The target is a DUF1667 domain-containing protein from an Oscillospiraceae bacterium, possibly just one domain of it. Its site combines a helical surface with neighboring loops, and the binder is a nanobody (VHH) of 123 residues.

Target sequence: MNRELTCIICPKGCLLRVEGNESDLIATGNACPRGAQYAKQECTNPVRTLTTVLRVSNRCDTMVAVKTLRPIPKAAIPAAMAQLRNITVTAPVSIGDTVLDDLFGSPVVVTKGAE

Starting binder sequence: QVQLQESGGGLVQPGGSLRLSCAASGDLSSINFVGWYRQAPGHQRELVAVKTSDGKAYYTESVKGRFTISRDNARKMVYLQMNSLKPEDTAVYYCNAKRLEPRGRRYSYVSYWGQGTQVTVSS

Predicted complex (target, then binder):
């Protein structure tokens, strides 16, 4: 493996290089240890926080905002979105409420509610 | 209750093809998704493909264009056609079905799993 990527951990945007095989990766170009960890994670098992909206069943034209509480595998995002399309919520819904117990290793929680 | 049984695994050369089958039985009326996952030694189980009840299919990036998930509702079968196989595709492959269940004010997807079938891609 020999990849270049831009670090997204902080505004510095370090240019990172990851070399080696998946069992013995070396990351360089990072200004901090978190940059090296990010580079190795991105090249082996990238994760992302999923954010989206869900329909409110008992309100007209109303949506709530939700996110995964923890980052989930990037590869799972399309399937995760498909699973969320089956879910509607019933108002009232408050920030912090859990709407789905597990989505690829994370609960899905409300970030903007509805009365 | 849903029972799943995989078959069709085996040893194949790089560039070869295999078709995995998953026979389903039990109460399938409320199944929202069917899919395939795989687990290599020393790795976590990972998504390979999922097919929704409305017929759309989703694939992990490493298998797009090579693998095809399909479903035969009349025969209660789920398939995974695997083409252009690579050594990194070596894993135990698991059939999965998911049902959405309300749990009070929240939901859960309840998963049903098969026993797994070994796919080995080697020289």
């Amino acid at each position: 493996m020999n990849r270049e990527l831009t670090c997204i951990i902080c505004p510095k945007g370090c240019l990172l290089r990851v070399e080696g095989n998946e069992s013995d990766l070396i990351a360089t170009g990072n200004a901090c240890p978190r940059g090296a960890q990010y580079a190795k994670q991105e090249c082996t098992n990238p994760v992302r926080t999923l954010t989206t909206v869900l329909r409110v069943s008992n309100r007209c034209d109303t949506m709530v905002a939700v996110k995964t509480l923890r980052p989930i595998p990037k590869a799972a995002i399309p399937a995760a979105m498909a699973q969320l399309r089956n879910i509607t919520v019933t108002a009232p819904v408050s920030i912090g409420d859990t709407v789905l117990d597990d989505l690829f290793g994370s609960p899905v929680v409300v970030t903007k509610g509805a009365e | 209750q849903v029972q799943l049984q995989e078959s069709g695994g085996g040893l194949v050369q790089p560039g070869g093809s295999l078709r995995l089958s998953c026979a389903a039985s039990g109460d399938l009326s409320s199944i929202n998704f069917v899919g395939w996952y795989r687990q290599a030694p020393g790795h976590q189980r990972e998504l390979v493909a999922v097919k929704t009840s409305d017929g759309k299919a989703y694939y992990t990036e490493s298998v797009k264009g090579r693998f095809t998930i399909s479903r035969d509702n009349a025969r209660k079968m789920v398939y995974l056609q695997m083409n252009s196989l690579k050594p990194e595709d070596t894993a135990v492959y698991y059939c999965n079905a998911k049902r959405l269940e309300p749990r009070g004010r929240r939901y859960s997807y309840v998963s049903y799993w098969g026993q797994g079938t070994q796919v080995t891609v080697s020289s």

Residues are numbered sequentially along each chain, not by an antibody scheme. At the outset, the binder's CDR1 and CDR2 face the target's helical stretch from P78 to N86, while CDR3 reaches toward target I87 and the loop from T98 to D101.

All structures and binding changes here are computed, not measured. Each mutant carries one swap in the binder and is compared with the reference, the best design up to that point.

## Mutant 1: T52->V

T52, in CDR2, only grazes target A82. The binder is changed by T52->V, with no net effect on predicted binding. Valine rests more fully against A82, while binder R106 loses its packing against target D101. A methyl in place of a hydroxyl suits an alanine neighbor, but apparently adds too little to matter. The starting design remains the reference.

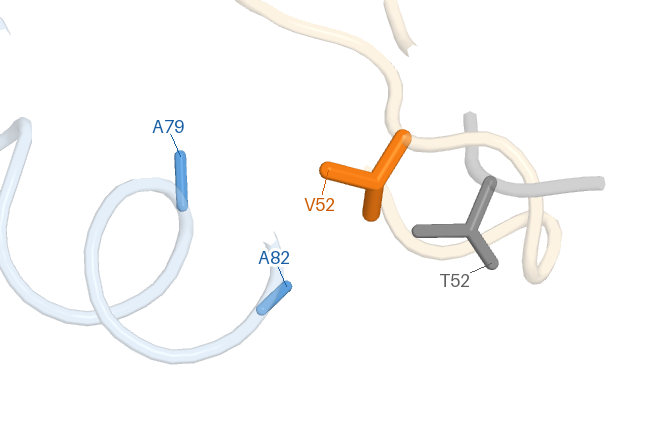
T52->V near target A79 and A82, with the old side chain gray, the new one orange and the target's residues blue. Here and below, any dashes link polar atoms that lie close in one sampled model; only those that persist from model to model count as bonds in the text.

## Mutant 2: I31->F

I31, in CDR1, has no lasting contact with the target. Following I31->F, the target is predicted to be bound better than by the reference. The phenylalanine makes no lasting contact either. Binder N32 gains a hydrogen bond to target Q83, while binder V50 and Y109 lose packing against target A79 and Q83, respectively. The benefit may be indirect, through the way CDR1 settles. This mutant becomes the reference.

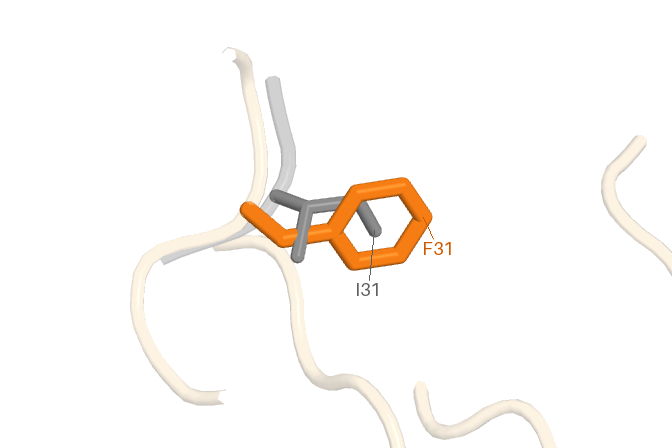
I31->F, with the previous binder overlaid on the new pose and no target residue near enough to draw.

## Mutant 3: V110->I

V110, in CDR3, does not engage the target consistently. For the V110->I mutant, computed affinity stays level. Isoleucine also stays clear of the target, although neighboring binder Y109 picks up a hydrogen bond to target Q83. The extra carbon probably has nothing to bury itself against, and the swap is not kept.

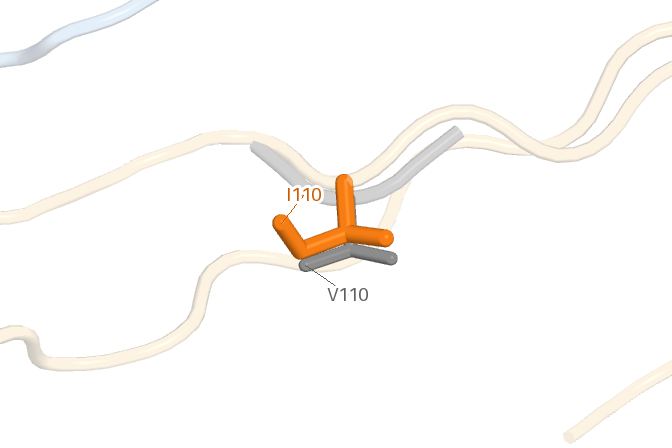
V110->I, with no target residue close enough to show.

## Mutant 4: F33->W

In the reference, F33 of CDR1 lies against target A79, Q83 and F104. With F33->W in this binder, predicted binding goes down. The mutant has no reliable modelled pose, so its contacts cannot be read. The larger indole may not fit between the target's helix and F104. The reference is unchanged.

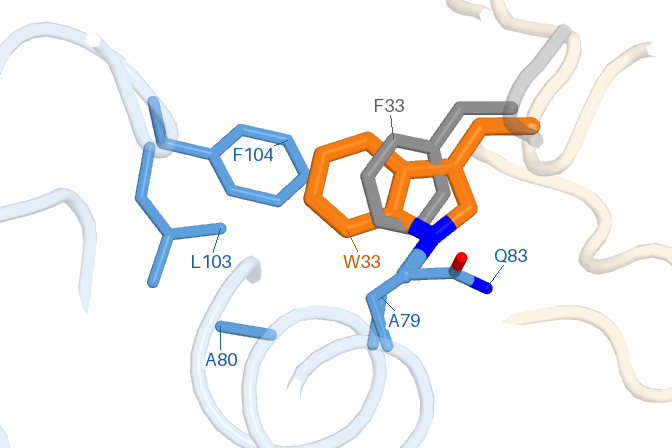
F33->W beside target A79, A80, Q83, L103 and F104.

## Mutant 5: R106->Y

R106, in CDR3, runs along target T98, V99 and D101 and forms a salt bridge with D101. For R106->Y, the predicted verdict on binding is neutral. Tyrosine keeps the packing against T98 and V99 and hydrogen-bonds to target D97, while binder Y109 gains packing and a hydrogen bond with target Q83. The salt bridge seems replaceable, and the reference stands.

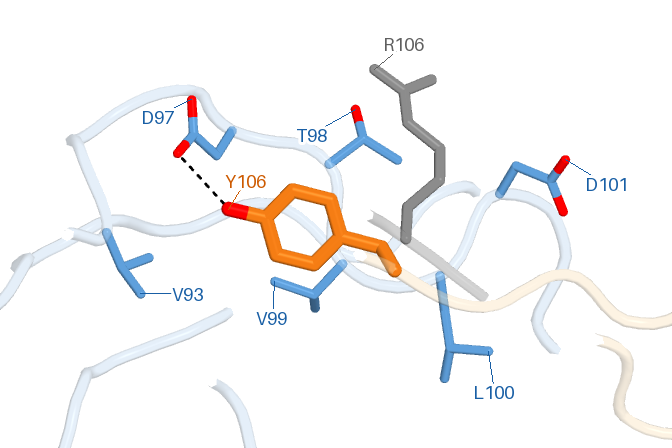
R106->Y among target D97, T98, V99 and D101.

## Mutant 6: F33->Y

Binder F33 touches target A79, Q83 and F104. When it comes to F33->Y, modelled binding gets worse. Tyrosine retains Q83 and F104 but loses A79. New contacts elsewhere do not compensate: binder E46 meets target N45, binder K98 forms a salt bridge with target D102, and binder Y109 hydrogen-bonds to Q83. The added hydroxyl is plausibly too bulky or too polar for this spot, and the swap is dropped.

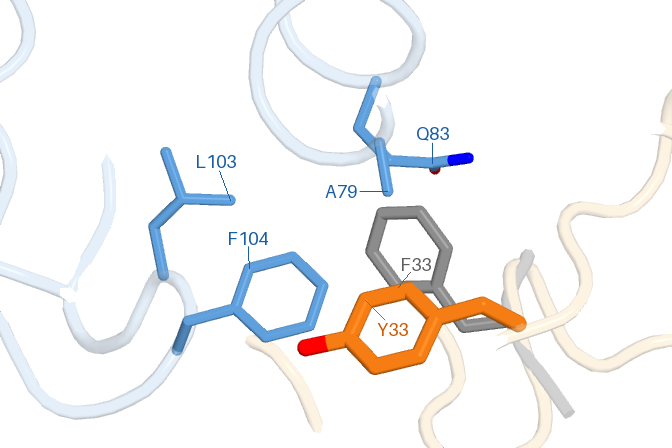
F33->Y beside target A79, Q83, L103 and F104.

## Mutant 7: K98->E

K98, in CDR3, leans on target F104. The swap K98->E impairs predicted binding. Glutamate hardly reaches the ring, and the hydrogen bond from binder N32 to target Q83 disappears. Lysine's longer hydrocarbon stem probably suits an aromatic neighbor better, and a negative charge may be unwelcome near the target's D101 and D102. The lysine stays.

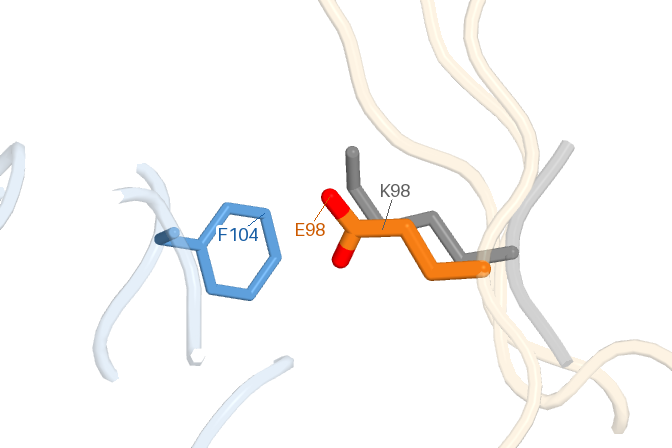
K98->E next to target F104.

## Mutant 8: T52->L

In the current reference, binder T52 sits against target A79. After T52->L, the target is expected to be bound less well. Leucine still meets A79, while binder Y109 gains a hydrogen bond to target Q83 and loses contact with target L103. Since valine is tolerated in the starting design, the likely trouble is leucine's size or shape so close to the helix. Threonine is retained.

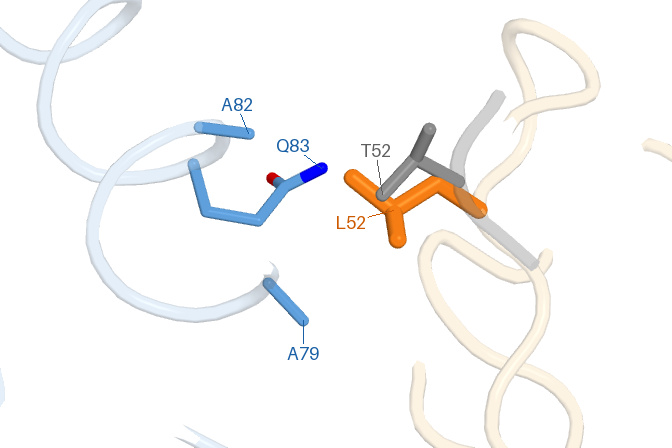
T52->L facing target A79, A82 and Q83.

## Mutant 9: R103->S

R103, in CDR3, has no persistent partner on the target. For the R103->S mutant, predicted affinity holds level. Serine finds no partner either, and the other contacts are undisturbed. Neither the length nor the charge of this arginine appears to contribute much. The reference stays as it is.

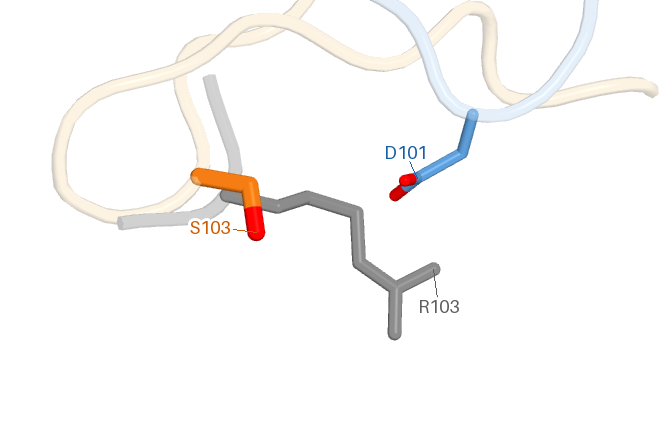
R103->S in the vicinity of target D101.

## Mutant 10: Y58->L

Y58, in CDR2, covers target P78 and A79. With Y58->L, computed binding drops sharply. No dependable pose emerges for the mutant, so the explanation is tentative. Aromatic rings pair well with proline, and leucine may be unable to replace that broad, flat surface. The swap is discarded.

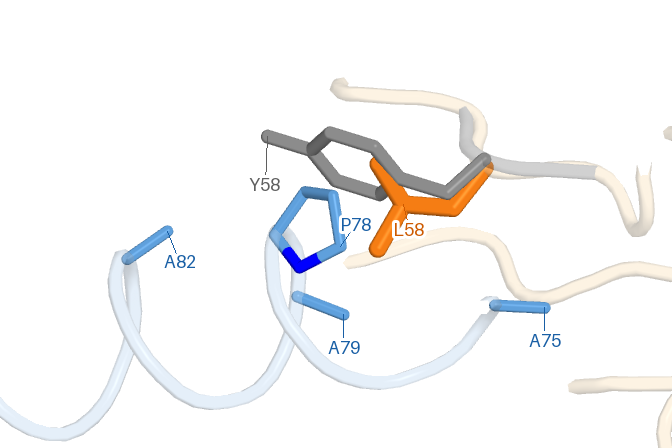
Y58->L, with the mutant overlaid on the earlier design's pose, near target A75, P78, A79 and A82.

## Mutant 11: Y107->V

Y107, in CDR3, rests its side chain on target I87, and its backbone hydrogen-bonds to the backbones of target V99 and D101. Looking at Y107->V, the computed verdict is neutral. Those contacts are lost, but valine nestles against target L100, and binder Y109 takes over at I87. A smaller nonpolar residue can apparently serve when a neighbor helps cover the patch. The reference keeps its tyrosine.

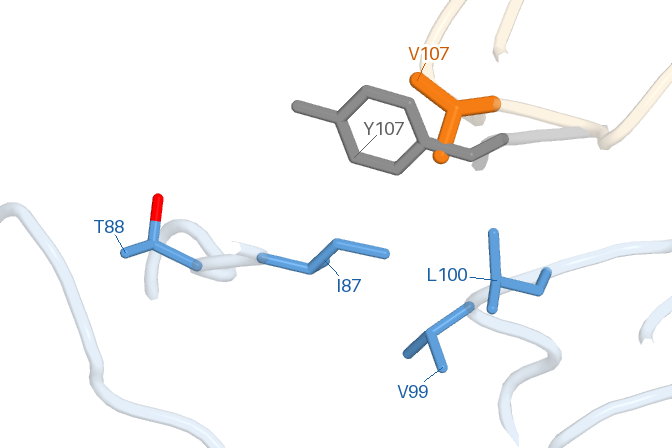
Y107->V among target I87, T88, V99 and L100.

## Mutant 12: F33->L

The ring of binder F33 contacts target A79, Q83 and F104. As for F33->L, predicted binding gets better. Leucine keeps Q83 and F104 and gives up A79. Binder Y109 gains a hydrogen bond to Q83 and leaves target L103, while binder N32 loses its bond to Q83.

Tyrosine touches the same residues as leucine with the opposite outcome, so contacts alone do not explain the gain. Taken with tryptophan, the series suggests a confined space that prefers a compact nonpolar side chain. This mutant, carrying F31 and L33, becomes the reference.

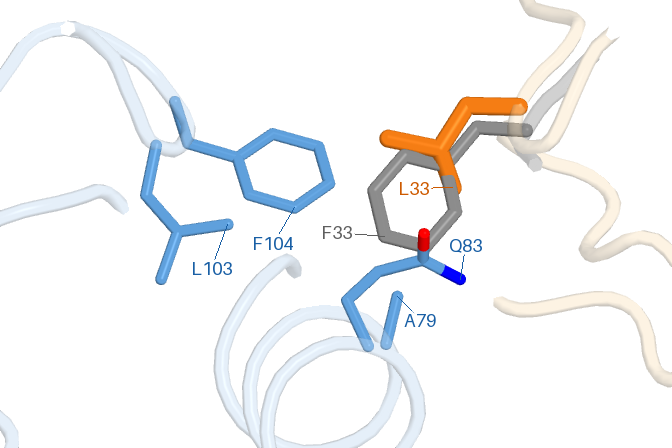
F33->L beside target A79, Q83, L103 and F104.

## Mutant 13: N32->K

N32, in CDR1, now only brushes target Q83. The binder is changed by N32->K, and the predicted result is impairment. Lysine's contact with Q83 is just as slight, and nothing else is gained or lost, so the contacts leave the decline unexplained. Asparagine stays.

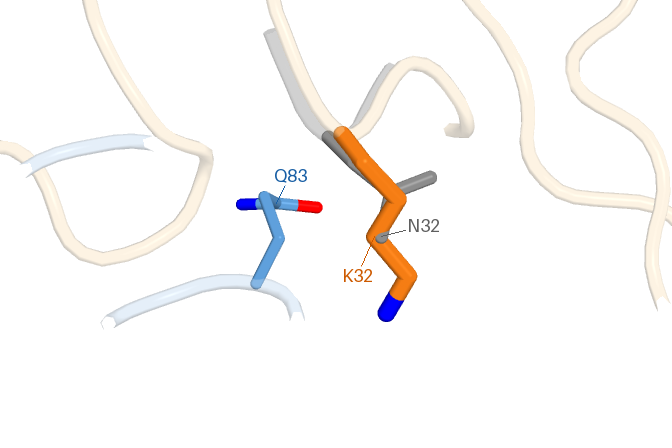
N32->K near target Q83.

## Mutant 14: K56->T

K56, in CDR2, makes no stable contact with the target. Following K56->T, the target is predicted to be bound more tightly than by the reference. Threonine settles against target P78 and A79, and the binder repositions. Binder T52 reaches target A82, and binder N32 gains a backbone hydrogen bond with target Q83. Framework residue L47 moves from target A75 and A76 to target F104, which binder L33 leaves.

A short, branched side chain probably fits against the helix more readily than a long, charged one. The new reference carries F31, L33 and T56.

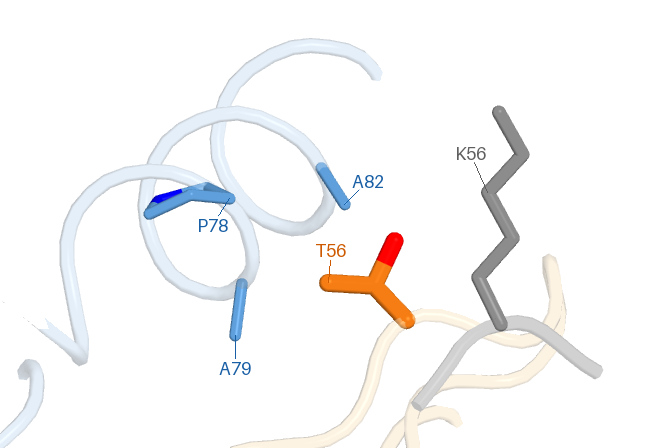
K56->T facing target P78, A79 and A82.

## Mutant 15: R106->I

In this reference, binder R106 lies along target T98 and V99, without its earlier salt bridge. For the R106->I mutant, expected affinity stays level. Isoleucine touches only T98, and binder Y107 replaces Y109 against target L100. As with tyrosine, the position seems to manage without a positive charge. The swap is not adopted.

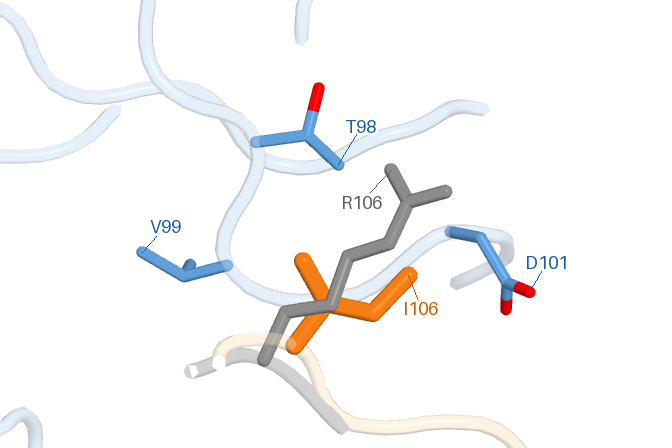
R106->I near target T98, V99 and D101.

## Mutant 16: Y107->S

Binder Y107 sits against target I87 and pairs its backbone with target V99 and D101. With Y107->S, predicted binding falls steeply. Serine preserves the backbone hydrogen bonds but loses I87. Valine gives up those bonds and is tolerated, albeit in an earlier reference, so nonpolar side-chain contact appears to be the more important contribution. The reference is retained.

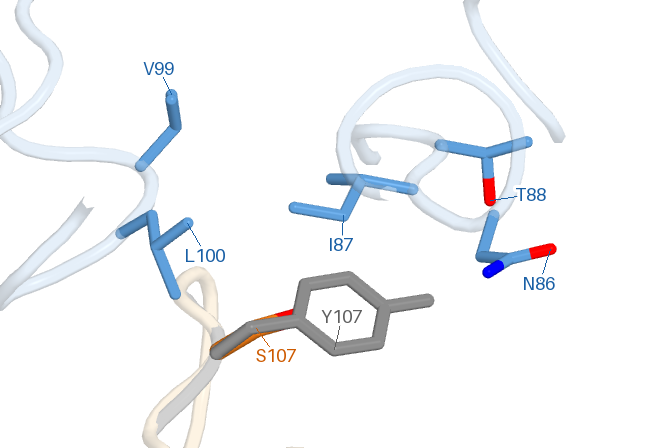
Y107->S among target N86, I87, T88, V99 and L100.

## Mutant 17: Y107->R

Again the starting point is binder Y107, with its ring on target I87 and its backbone bonded to target V99 and D101. For Y107->R, the modelled verdict is strongly unfavorable. Arginine holds no regular contact, and the binder sits differently. Binder Y58 gains target A79, but binder N32, T52 and D54 lose their respective links to target Q83, A82 and R85. Length alone is evidently not enough, and a charged group probably suits this hydrophobic patch poorly. Tyrosine stays.

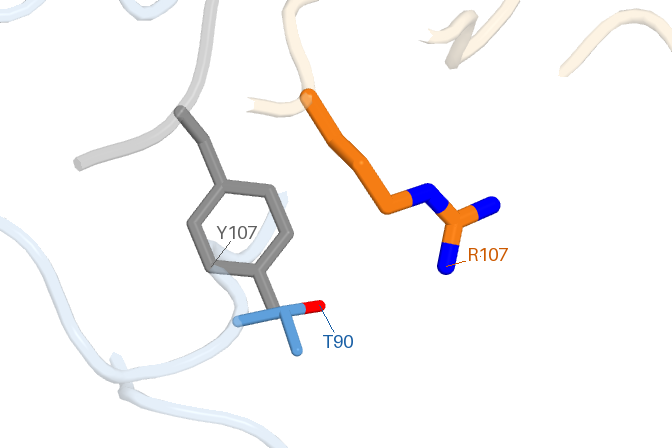
Y107->R, with the previous binder overlaid on the new pose, near target T90.

## Mutant 18: S108->T

S108, in CDR3, hydrogen-bonds to target D101. When it comes to S108->T, predicted binding stays where it was. Threonine makes the same bond, and its extra methyl adds no contact. Either small hydroxyl residue seems adequate, and the reference is unchanged.

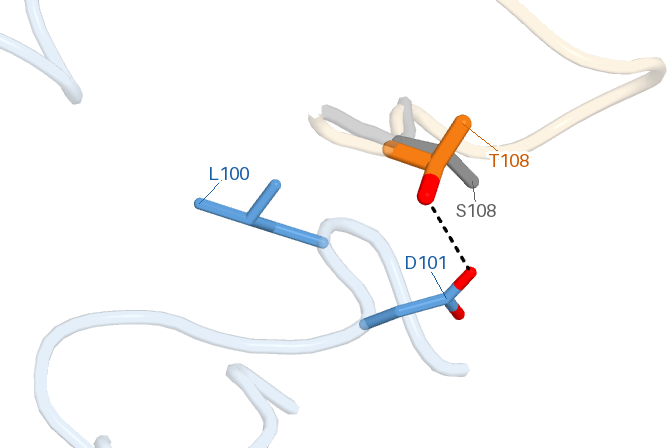
S108->T beside target L100 and D101.

## The resulting design

The best design overall is mutant 14, which combines I31->F, F33->L and K56->T. It is predicted to bind far better than the starting design, with moderate confidence in the modelled interface.

Final binder sequence: QVQLQESGGGLVQPGGSLRLSCAASGDLSSFNLVGWYRQAPGHQRELVAVKTSDGTAYYTESVKGRFTISRDNARKMVYLQMNSLKPEDTAVYYCNAKRLEPRGRRYSYVSYWGQGTQVTVSS

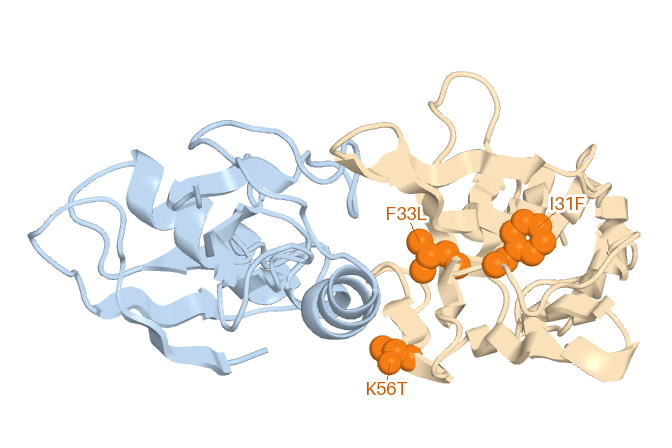
The whole final complex, with the target pale blue, the binder pale orange and the side chains that differ from the start as orange spheres.

## What the target wants

Along the target's helical surface, the predictions favor compact side chains beside an aromatic anchor. These are leucine at binder position 33 against target Q83, threonine at 56 against target P78 and A79, and threonine or valine at 52. The anchor is binder Y58, which in the final model meets target P73, A75, A76 and F104. Phenylalanine at 31 and asparagine at 32 are also favored, for less clear reasons.

At the target's loops, the predictions favor a hydrophobic residue at binder position 107, against target I87 or L100, and lysine over glutamate at 98. Binder positions 103, 106, 108 and 110 tolerate the swaps tried. The final model also includes contacts that no swap tests directly: binder L47 and V50 with target F104, D54 with target R85, L100 with target I87, R105 with the backbone of target T90 and P92, and Y109 with target Q83 and L100.

The predictions argue against tryptophan or tyrosine at binder position 33, leucine at 52, lysine at 32 and glutamate at 98. They weigh most heavily against leucine at 58 and serine or arginine at 107.